# A nanobody against an antibiotic biosynthesis monooxygenase

The starting design was a nanobody modelled against an antibiotic biosynthesis monooxygenase from Phyllobacteriaceae.

Target sequence: MTQQKQRDWDRAPCAFFWEYKVAPEKAAEFEAFYGASGRWAQLYSRSDAFIRTELFRDPDDPTRYRTGDYWKSRDSFLEFLRDYSDPYDELGAECNEISQERTSAGMLLVEV

Starting nanobody: EVQLVESGGGLVQAGGSLRLSCVASGIGSRLLALAWYRQPPGNERDWVATIFGGYIDYADSVKGRFTVSRDNAKNTLYLQMNSLEPEDTATYYCWDEYDKIWGQGTLVTVSS

Co-folded model of the target and the binder:
């Protein structure tokens, strides 16, 4: 059941969501990396299957952000990771000081 | 040829901790799409945790107690298991999303 369910969902449009807690003095740098035109979105754009990144701020806590990275499918993001793993990890290492707390907020199926 | 080798299993008392390792060989930077599953005695394999790019997700039963991490220099994925309970007793398997390959498994026994 679980593996078949994942395979059925692997081909549908999806988005990956993250929550971050960002020190106020790092906010501009964070947005330069994680914004809709930031360094992460630029890297993802090397894949024709990348749709967009959205950046959200929590109105009740200005240190909290959420991102959504939208892909044509889970399978296509897996292919991107296979093809671009080194630059993916390198950019992640550059970002270590920016996001002091990061948690996964889920993968959701989306309509695009 | 891709191989996954788990280690670090053993006998531990309830409330204790263990760190499992999954060493990947025959693949480059494949630590971005791996998962942990476990098979309790006489039962089906259950999903435990997934790393998928920067996305990390956990089964509800292990959230807050188990942590996935990786060491790219050693080509190793870790599962840090804290606050272990007898219900965590199982053979733990590493799973490669890229090639759909299972490791051999490592047995964890949690005594009360």
């Amino acid at each position: 059941m679980t593996q078949q369910k994942q395979r059925d969902w692997d081909r549908a449009p999806c988005a990956f969501f993250w929550e971050y807690k960002v020190a106020p003095e790092k906010a501009a740098e964070f947005e330069a990396f994680y914004g809709a035109s930031g360094r992460w979105a630029q890297l993802y754009s090397r894949s024709d299957a990348f749709i967009r990144t959205e950046l959200f701020r929590d109105p009740d806590d200005p240190t909290r952000y959420r991102t959504g990275d939208y892909w044509k499918s889970r399978d296509s993001f897996l292919e991107f990771l296979r093809d671009y793993s080194d630059p993916y990890d390198e950019l992640g290492a550059e970002c270590n000081e920016i996001s002091q707390e990061r948690t996964s907020a889920g993968m959701l199926l989306v309509e695009v | 040829e891709v191989q996954l080798v788990e280690s670090g299993g053993g006998l531990v008392q309830a409330g204790g901790s263990l760190r499992l390792s999954c060493v990947a060989s025959g693949i480059g930077s494949r630590l971005l799409a791996l998962a942990w599953y476990r098979q309790p005695p006489g039962n089906e394999r259950d999903w435990v945790a997934t790393i998928f790019g920067g996305y990390i997700d956990y089964a509800d039963s292990v959230k807050g107690r188990f942590t996935v991490s990786r060491d790219n220099a050693k080509n190793t994925l870790y599962l840090q298991m804290n606050s272990l309970e007898p219900e965590d007793t199982a053979t733990y398997y590493c799973w490669d999303e890229y090639d759909k390959i299972w490791g051999q498994g490592t047995l964890v026994t949690v005594s009360s």

Residues are numbered sequentially along each chain, not by an antibody scheme. Every structure and outcome here reflects a computational prediction, with nothing measured at the bench.

The nanobody lay across the target's helices and neighbouring strands. In CDR2, Phe52 packed against the target's Phe16, Arg74, Phe77 and Leu78, while Tyr55 rested on its Trp18, Ser104, Gly106 and Met107. CDR1's Ser29 and Leu32 met the helical surface from target Leu81 to Tyr88, and framework residues Arg70 and Asn72 held target Asp89. In CDR3, Glu97 formed a salt bridge with target Arg74, and Tyr98 lay on target Leu78 and Arg82.

Each variant carried substitutions in the nanobody and was compared with the parent, the best design up to that point.

## 1. Ser29 and Asp99

With alanine in place of Ser29 and leucine in place of Asp99, predicted binding was far weaker. The variant had no reliable pose. Ser29 had hydrogen-bonded to the target's Asp86, and Asp99 had grazed its Arg82. Both substitutions removed polar groups beside charged residues, but their effects could not be separated.

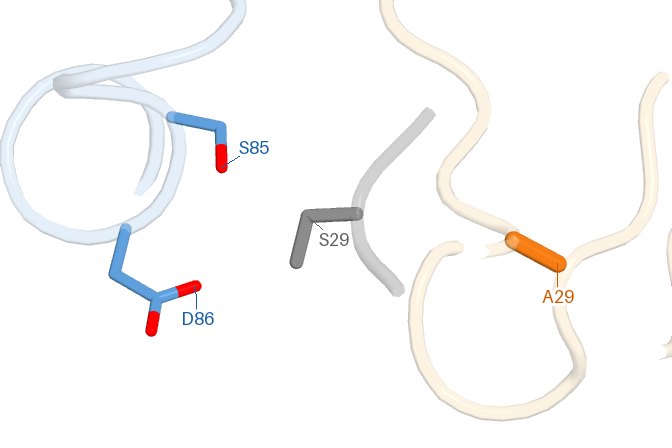
Alanine in place of Ser29, laid onto the parent's pose near target Ser85 and Asp86, with the old side chain gray, the new one orange and target residues blue. In every panel, a dashed line is a polar contact in that particular model; some don't hold up in repeat predictions, and the text doesn't count them.

## 2. Gly53 and Tyr98

Leucine in place of Gly53 and phenylalanine in place of Tyr98 lowered predicted affinity. Leu53 reached the target's Trp18 and Phe77, while Phe98 kept target Arg82 but traded Leu78 for Leu81. The pose shifted, and Tyr55 lost target Trp18 and Ser104. New bulk at position 53 may have displaced existing packing.

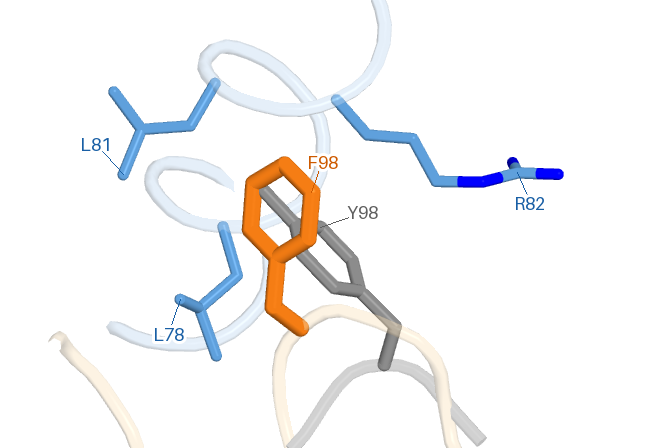
Phenylalanine in place of Tyr98, with target Leu78, Leu81 and Arg82.

## 3. Leu32 and Tyr55

Predicted affinity fell sharply with alanine in place of Leu32 and tryptophan in place of Tyr55. No dependable pose emerged. Alanine was probably too short to cover the target's Leu81, Ser85 and Tyr88 as leucine had, though the larger ring at 55 could also have contributed.

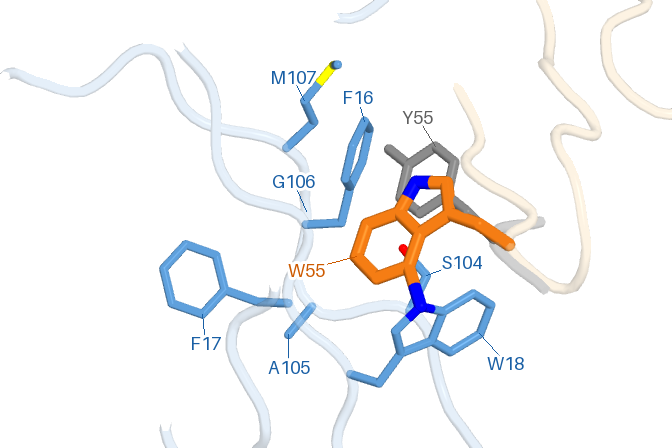
Tryptophan in place of Tyr55, with target Phe16, Trp18, Ser104 and Met107.

## 4. Leu32, Phe52 and Tyr55

Valine in place of Leu32, isoleucine in place of Phe52 and tryptophan in place of Tyr55 left predicted binding about the same, so the parent stayed. In a shifted pose, Val32 met the target's Leu81 and Arg82, and Ile52 lost target Arg74. Trp55 added packing on target Phe16 and hydrogen bonds to Ser104 and the Phe17 backbone. Tryptophan could evidently fit here, which pointed suspicion at Ala32 in the previous variant.

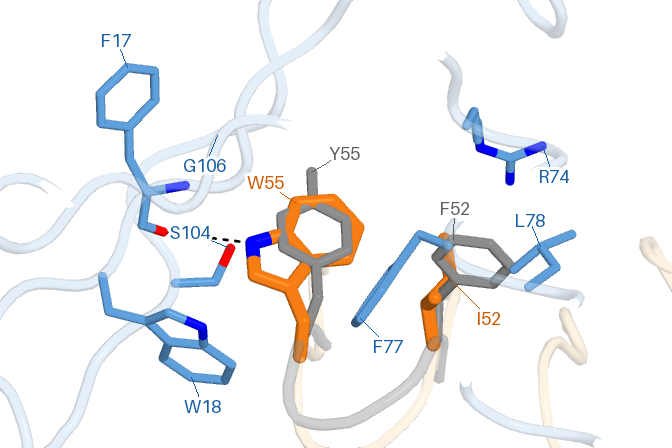
Tryptophan in place of Tyr55 and isoleucine in place of Phe52, with target Phe17, Trp18, Phe77 and Leu78.

## 5. Phe52 and Lys100

Tyrosine in place of Phe52, paired with glutamate in place of Lys100, made predicted binding much weaker. The model found no convincing pose. A hydroxyl may have been unwelcome among the target's Phe16, Phe77 and Leu78. Lys100 had made no steady contact, but its charge reversal could not be ruled out.

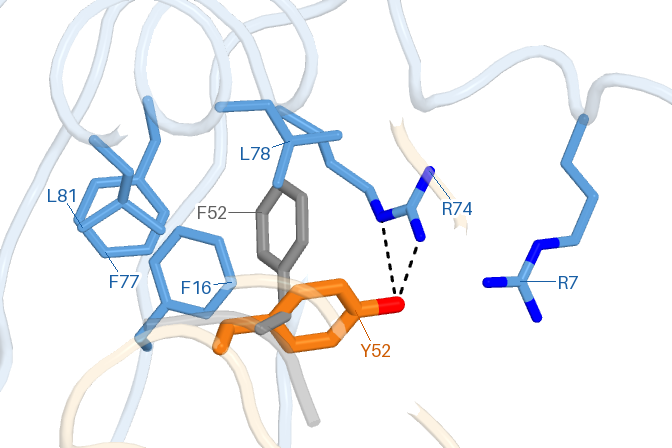
Tyrosine in place of Phe52, with target Phe16, Arg74, Phe77 and Leu78.

## 6. Phe52, Tyr55 and Glu97

This variant had valine in place of Phe52, serine in place of Tyr55 and aspartate in place of Glu97, and its predicted affinity dropped steeply. Its placement was uncertain. All three side chains had shrunk, plausibly stripping hydrophobic packing from CDR2 while shortening the reach toward target Arg74.

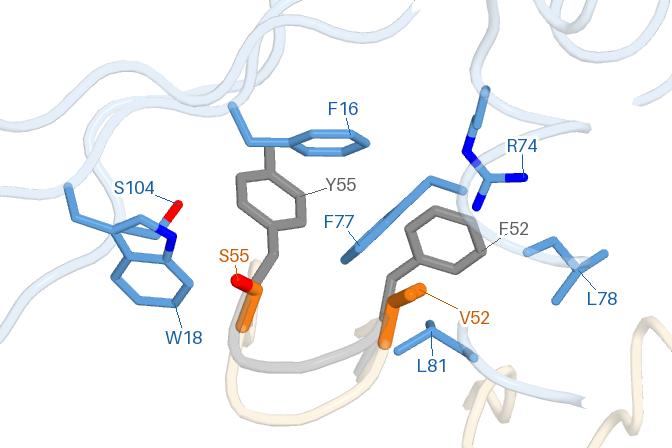
Valine in place of Phe52 and serine in place of Tyr55, laid onto the parent's pose near target Phe16, Trp18 and Leu78.

## 7. Ser29 and Tyr55

Predicted affinity held roughly steady with glycine in place of Ser29 and phenylalanine in place of Tyr55, and neither was kept. Gly29 gave up the hydrogen bond to target Asp86 and only brushed Ser85. Phe55 retained the target's Trp18, Ser104 and Gly106 but lost Met107. Neither hydroxyl seemed essential, so that lost bond alone was unlikely to explain variant 1.

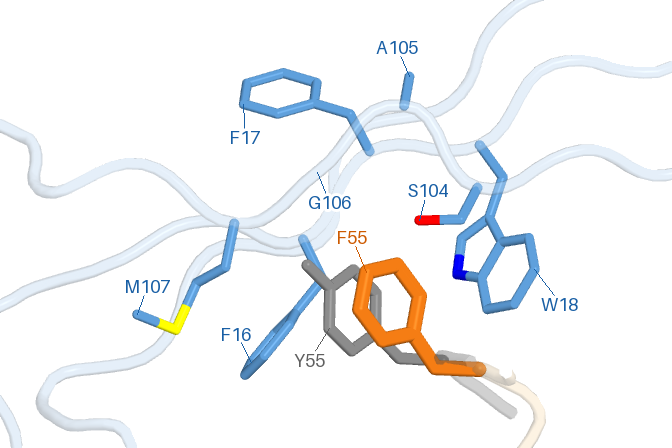
Phenylalanine in place of Tyr55, with target Trp18, Ser104, Gly106 and Met107.

## 8. Gly54 and Tyr55

Alanine in place of Gly54 and phenylalanine in place of Tyr55 made little difference to predicted binding, leaving the parent unchanged. Ala54 preserved glycine's backbone hydrogen bond to target Tyr88 and added packing on Trp18, which Phe55 also touched. Position 54 apparently had room for a side chain.

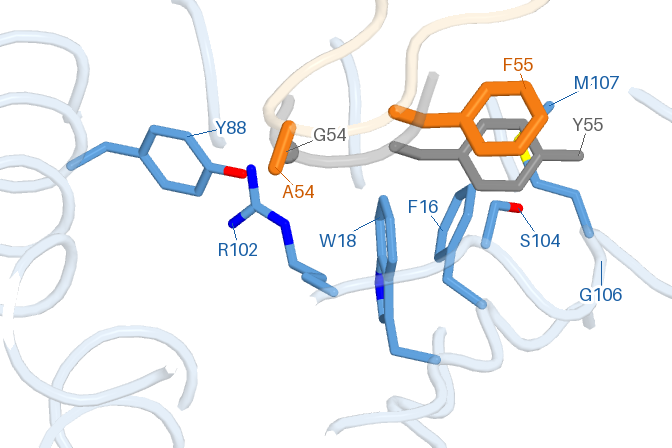
Phenylalanine in place of Tyr55 and alanine in place of Gly54, with target Trp18, Tyr88 and Ser104.

## 9. Phe52 and Gly54

With leucine in place of both Phe52 and Gly54, predicted binding was stronger, and this variant became the parent. Leu52 kept the target's Phe16 and Leu78 but released Arg74 and Phe77. Leu54 retained the backbone bond to target Tyr88 and now packed against Trp40, Tyr88 and Arg102. Filling that largely aromatic recess was a likely benefit, though the substitutions were not tested apart. Elsewhere, the nanobody's Arg30 gained a salt bridge to target Asp86, while its Leu32 lost target Tyr88.

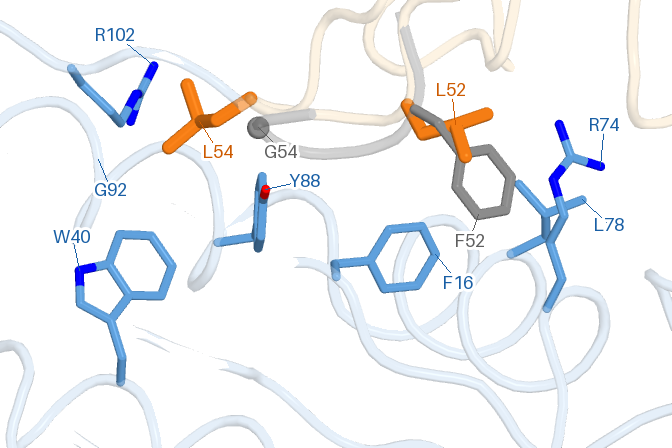
Leucine in place of Phe52 and Gly54, with target Phe16, Trp40, Leu78, Tyr88 and Arg102.

## 10. Leu32, Tyr55 and Asp57

Valine in place of Leu32, phenylalanine in place of Tyr55 and glutamate in place of Asp57 raised predicted affinity, and all were carried forward. Leu32 had by then lost steady contact, whereas Val32 packed on the target's Leu81 and Arg82. Phe55 kept tyrosine's packing without its hydrogen bond to the target's Met107 backbone, and Glu57, like the aspartate, only skimmed the surface. The restored CDR1 packing may have helped.

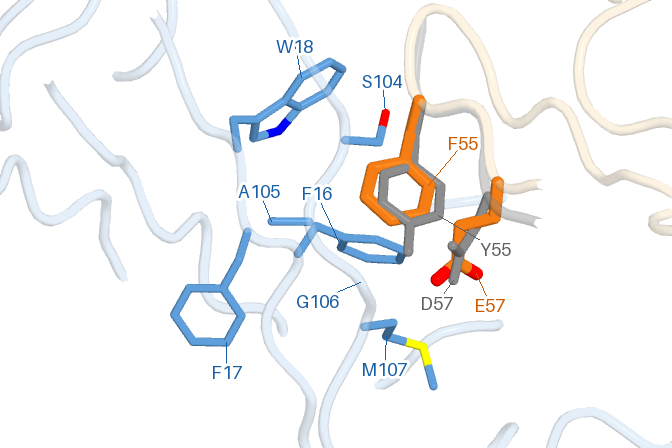
Phenylalanine in place of Tyr55 and glutamate in place of Asp57, with target Phe16, Trp18, Gly106 and Met107.

## 11. Phe55 and Tyr98

Predicted binding was weaker with tryptophan in place of Phe55 and glutamate in place of Tyr98. Trp55 extended its packing to target Met107, but Glu98 scarcely reached the target's Leu78 and Arg82, which tyrosine had covered along with Glu79. No salt bridge replaced that packing. Since tryptophan had been tolerated earlier, losing the ring at 98 seemed the likelier cost.

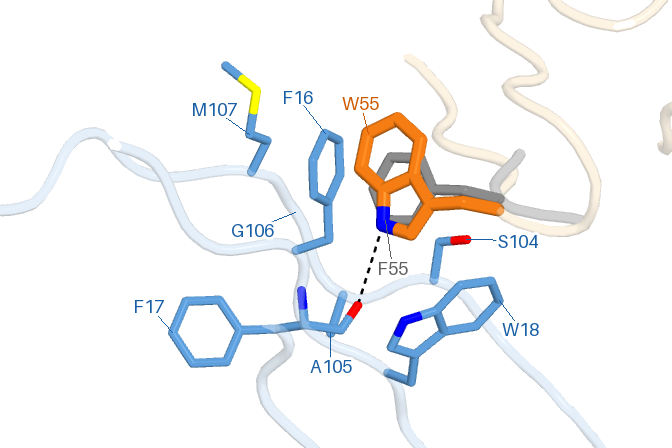
Tryptophan in place of Phe55, with target Phe16, Trp18, Ser104 and Met107.

## 12. Leu52, Leu54 and Glu97

Isoleucine in place of Leu52, tryptophan in place of Leu54 and aspartate in place of Glu97 brought predicted affinity down. Ile52 exchanged target Phe16 for Phe77. Trp54 spread onto the target's Asp89, Gly92 and Ala93 but lost Trp40, perhaps fitting the recess less well. Asp97 still paired with target Arg74, but sat near the like charge of target Asp10. Any of these could have mattered.

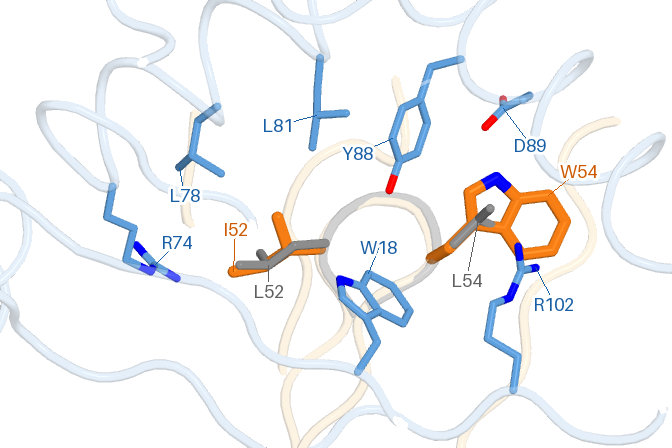
Tryptophan in place of Leu54 and isoleucine in place of Leu52, with target Trp18, Leu78, Tyr88 and Arg102.

## 13. Phe55 and Ile56

Tyrosine in place of Phe55 and alanine in place of Ile56 weakened predicted binding greatly. Tyr55 regained its hydrogen bond to the target's Met107 backbone, and Ala56 kept the backbone bond to target Ser104, so the contacts did not explain the loss. Tyrosine had served in earlier parents; perhaps the β-branched side chain at 56 had helped keep that segment extended.

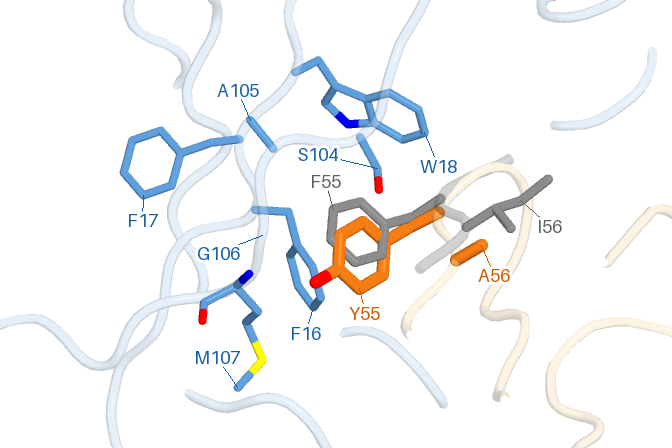
Tyrosine in place of Phe55 and alanine in place of Ile56, with target Trp18, Ser104 and Met107.

## 14. Phe55 and Lys100

A large fall in predicted affinity followed isoleucine in place of Phe55 and aspartate in place of Lys100. Ile55 held the target's Phe16 and Trp18 but not Ser104 or Gly106, and neighbouring Ile56 lost its backbone bond to target Ser104. A flat ring probably suited this strand surface better. Asp100 touched target Gln4 and removed a like-charge approach to Arg7, yet its contribution remained unclear.

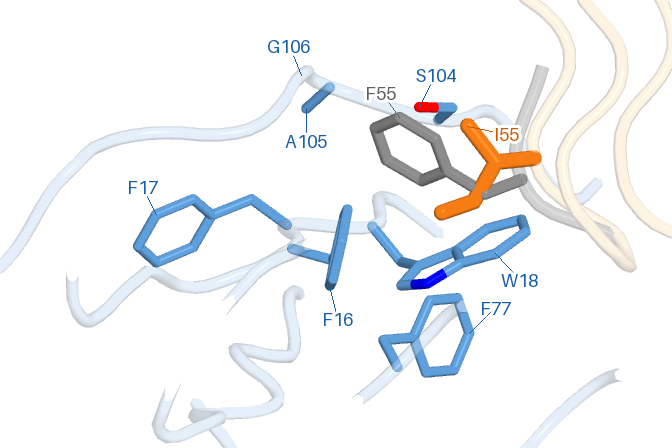
Isoleucine in place of Phe55, with target Phe16, Trp18, Ser104 and Gly106.

## 15. Thr50 and Glu97

With tyrosine in place of Thr50 and aspartate in place of Glu97, predicted binding was far weaker. Tyr50 packed on and hydrogen-bonded to target Arg74, which threonine had only grazed, and Asp97 preserved the salt bridge there. The contacts offered no clear cause, though crowding or a strained reach from the shorter acid was possible.

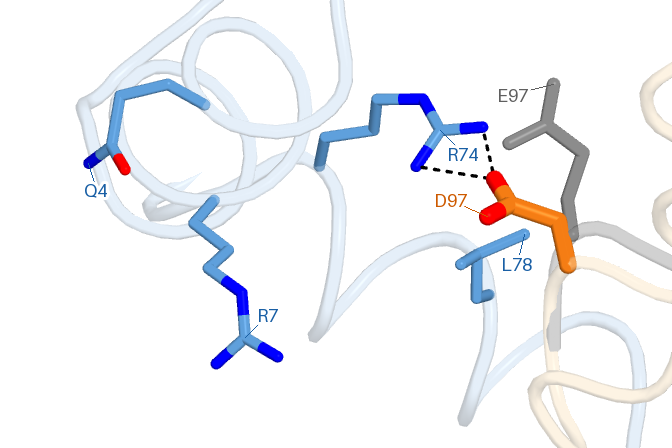
Aspartate in place of Glu97, with target Gln4, Arg7, Arg74 and Leu78.

## 16. Arg30 and Leu34

Predicted affinity rose with lysine in place of Arg30 and methionine in place of Leu34, giving a new parent. Lys30 kept the hydrogen bond to target Ser85 but lacked arginine's salt bridge to Asp86. Neither residue at 34 made steady target contact. The interface did not account for the gain, which might have involved packing within the nanobody.

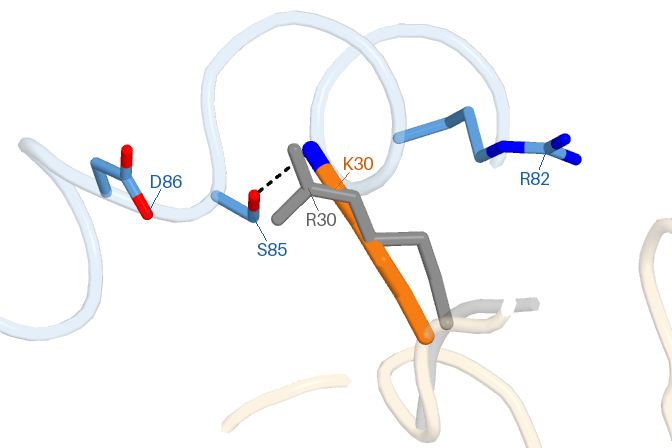
Lysine in place of Arg30, with target Arg82, Ser85 and Asp86.

## 17. Leu54, Glu97 and Tyr98

Tyrosine in place of Leu54, lysine in place of Glu97 and histidine in place of Tyr98 gave weaker predicted binding. Tyr54 kept leucine's contacts and added target Gly92, while His98 formed hydrogen bonds with the target's Leu78 and Arg82. Lys97, however, put a positive charge beside target Arg74 where a salt bridge had been, the most plausible liability.

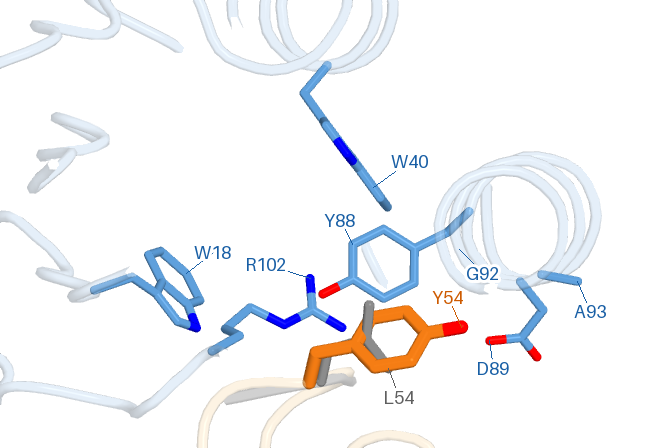
Tyrosine in place of Leu54, with target Trp40, Tyr88, Gly92 and Arg102.

## 18. Ile56 and Tyr98

Threonine in place of Ile56 and histidine in place of Tyr98 strengthened predicted binding, and both were kept. Thr56, still β-branched, retained the backbone bond to target Ser104 and added a side-chain hydrogen bond to it. His98 lost target Glu79 but still packed on Leu78 and Arg82, bonding to the Leu78 backbone and, through its own backbone, to Arg82. Lys30 also gained a salt bridge to target Asp86. Both substitutions added polar contacts, so neither could take sole credit.

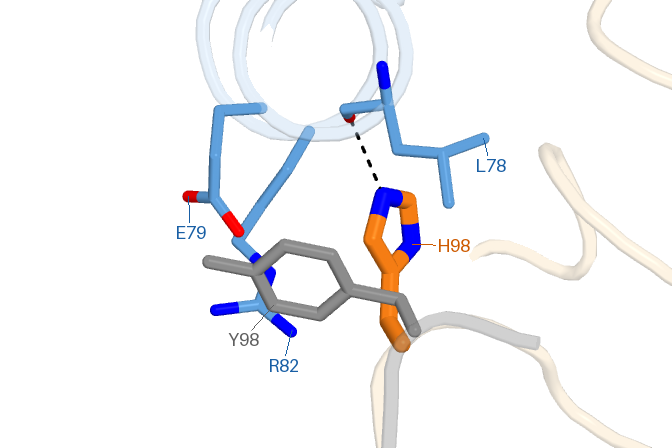
Histidine in place of Tyr98, with target Leu78, Glu79 and Arg82.

## The resulting design

Variant 18 was the best overall, with a confidently modelled interface and far stronger predicted binding than the start. It carried Lys30, Val32, Met34, Leu52, Leu54, Phe55, Thr56, Glu57 and His98.

Final nanobody: EVQLVESGGGLVQAGGSLRLSCVASGIGSKLVAMAWYRQPPGNERDWVATILGLFTEYADSVKGRFTVSRDNAKNTLYLQMNSLEPEDTATYYCWDEHDKIWGQGTLVTVSS

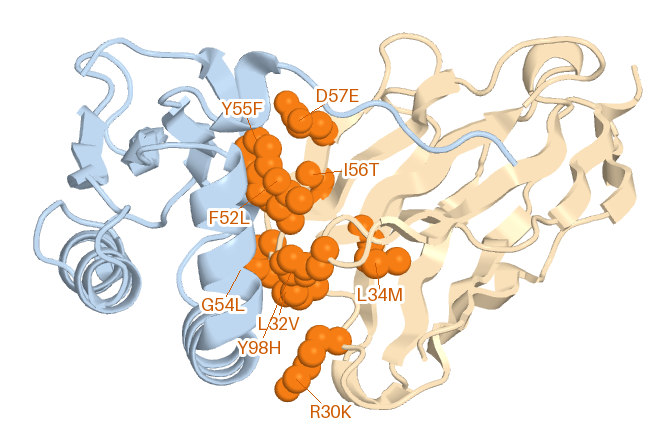
The whole final complex, target pale blue and nanobody pale orange, with side chains that differ from the start as orange spheres.

## What this target wants

The predictions favor a hydrophobic centre in CDR2: leucine at 52 against the target's Phe16 and Leu78, leucine at 54 among its Trp18, Trp40, Tyr88 and Arg102, and an aromatic ring at 55 across its strands. They also favor backbone bonds from 54 to target Tyr88 and from 56 to target Ser104, with threonine at 56 adding its hydroxyl.

Around that centre, they favor valine at 32 on target Leu81, a ring capable of hydrogen bonding at 98 by target Leu78 and Arg82, and complementary polar groups. The nanobody's Lys30 paired with target Asp86, its Arg70 and Asn72 with Asp89, its Glu97 with Arg74, and its Asp99 with Arg82.

Predicted binding was weaker in variants with alanine at 32 or 56, tyrosine or valine at 52, large rings at 50 or 54, nonaromatic residues at 55, aspartate or lysine at 97, or acids at 98 or 100. Each came with other substitutions, so these are provisional things to avoid. Extra contacts alone did not reliably raise predicted affinity.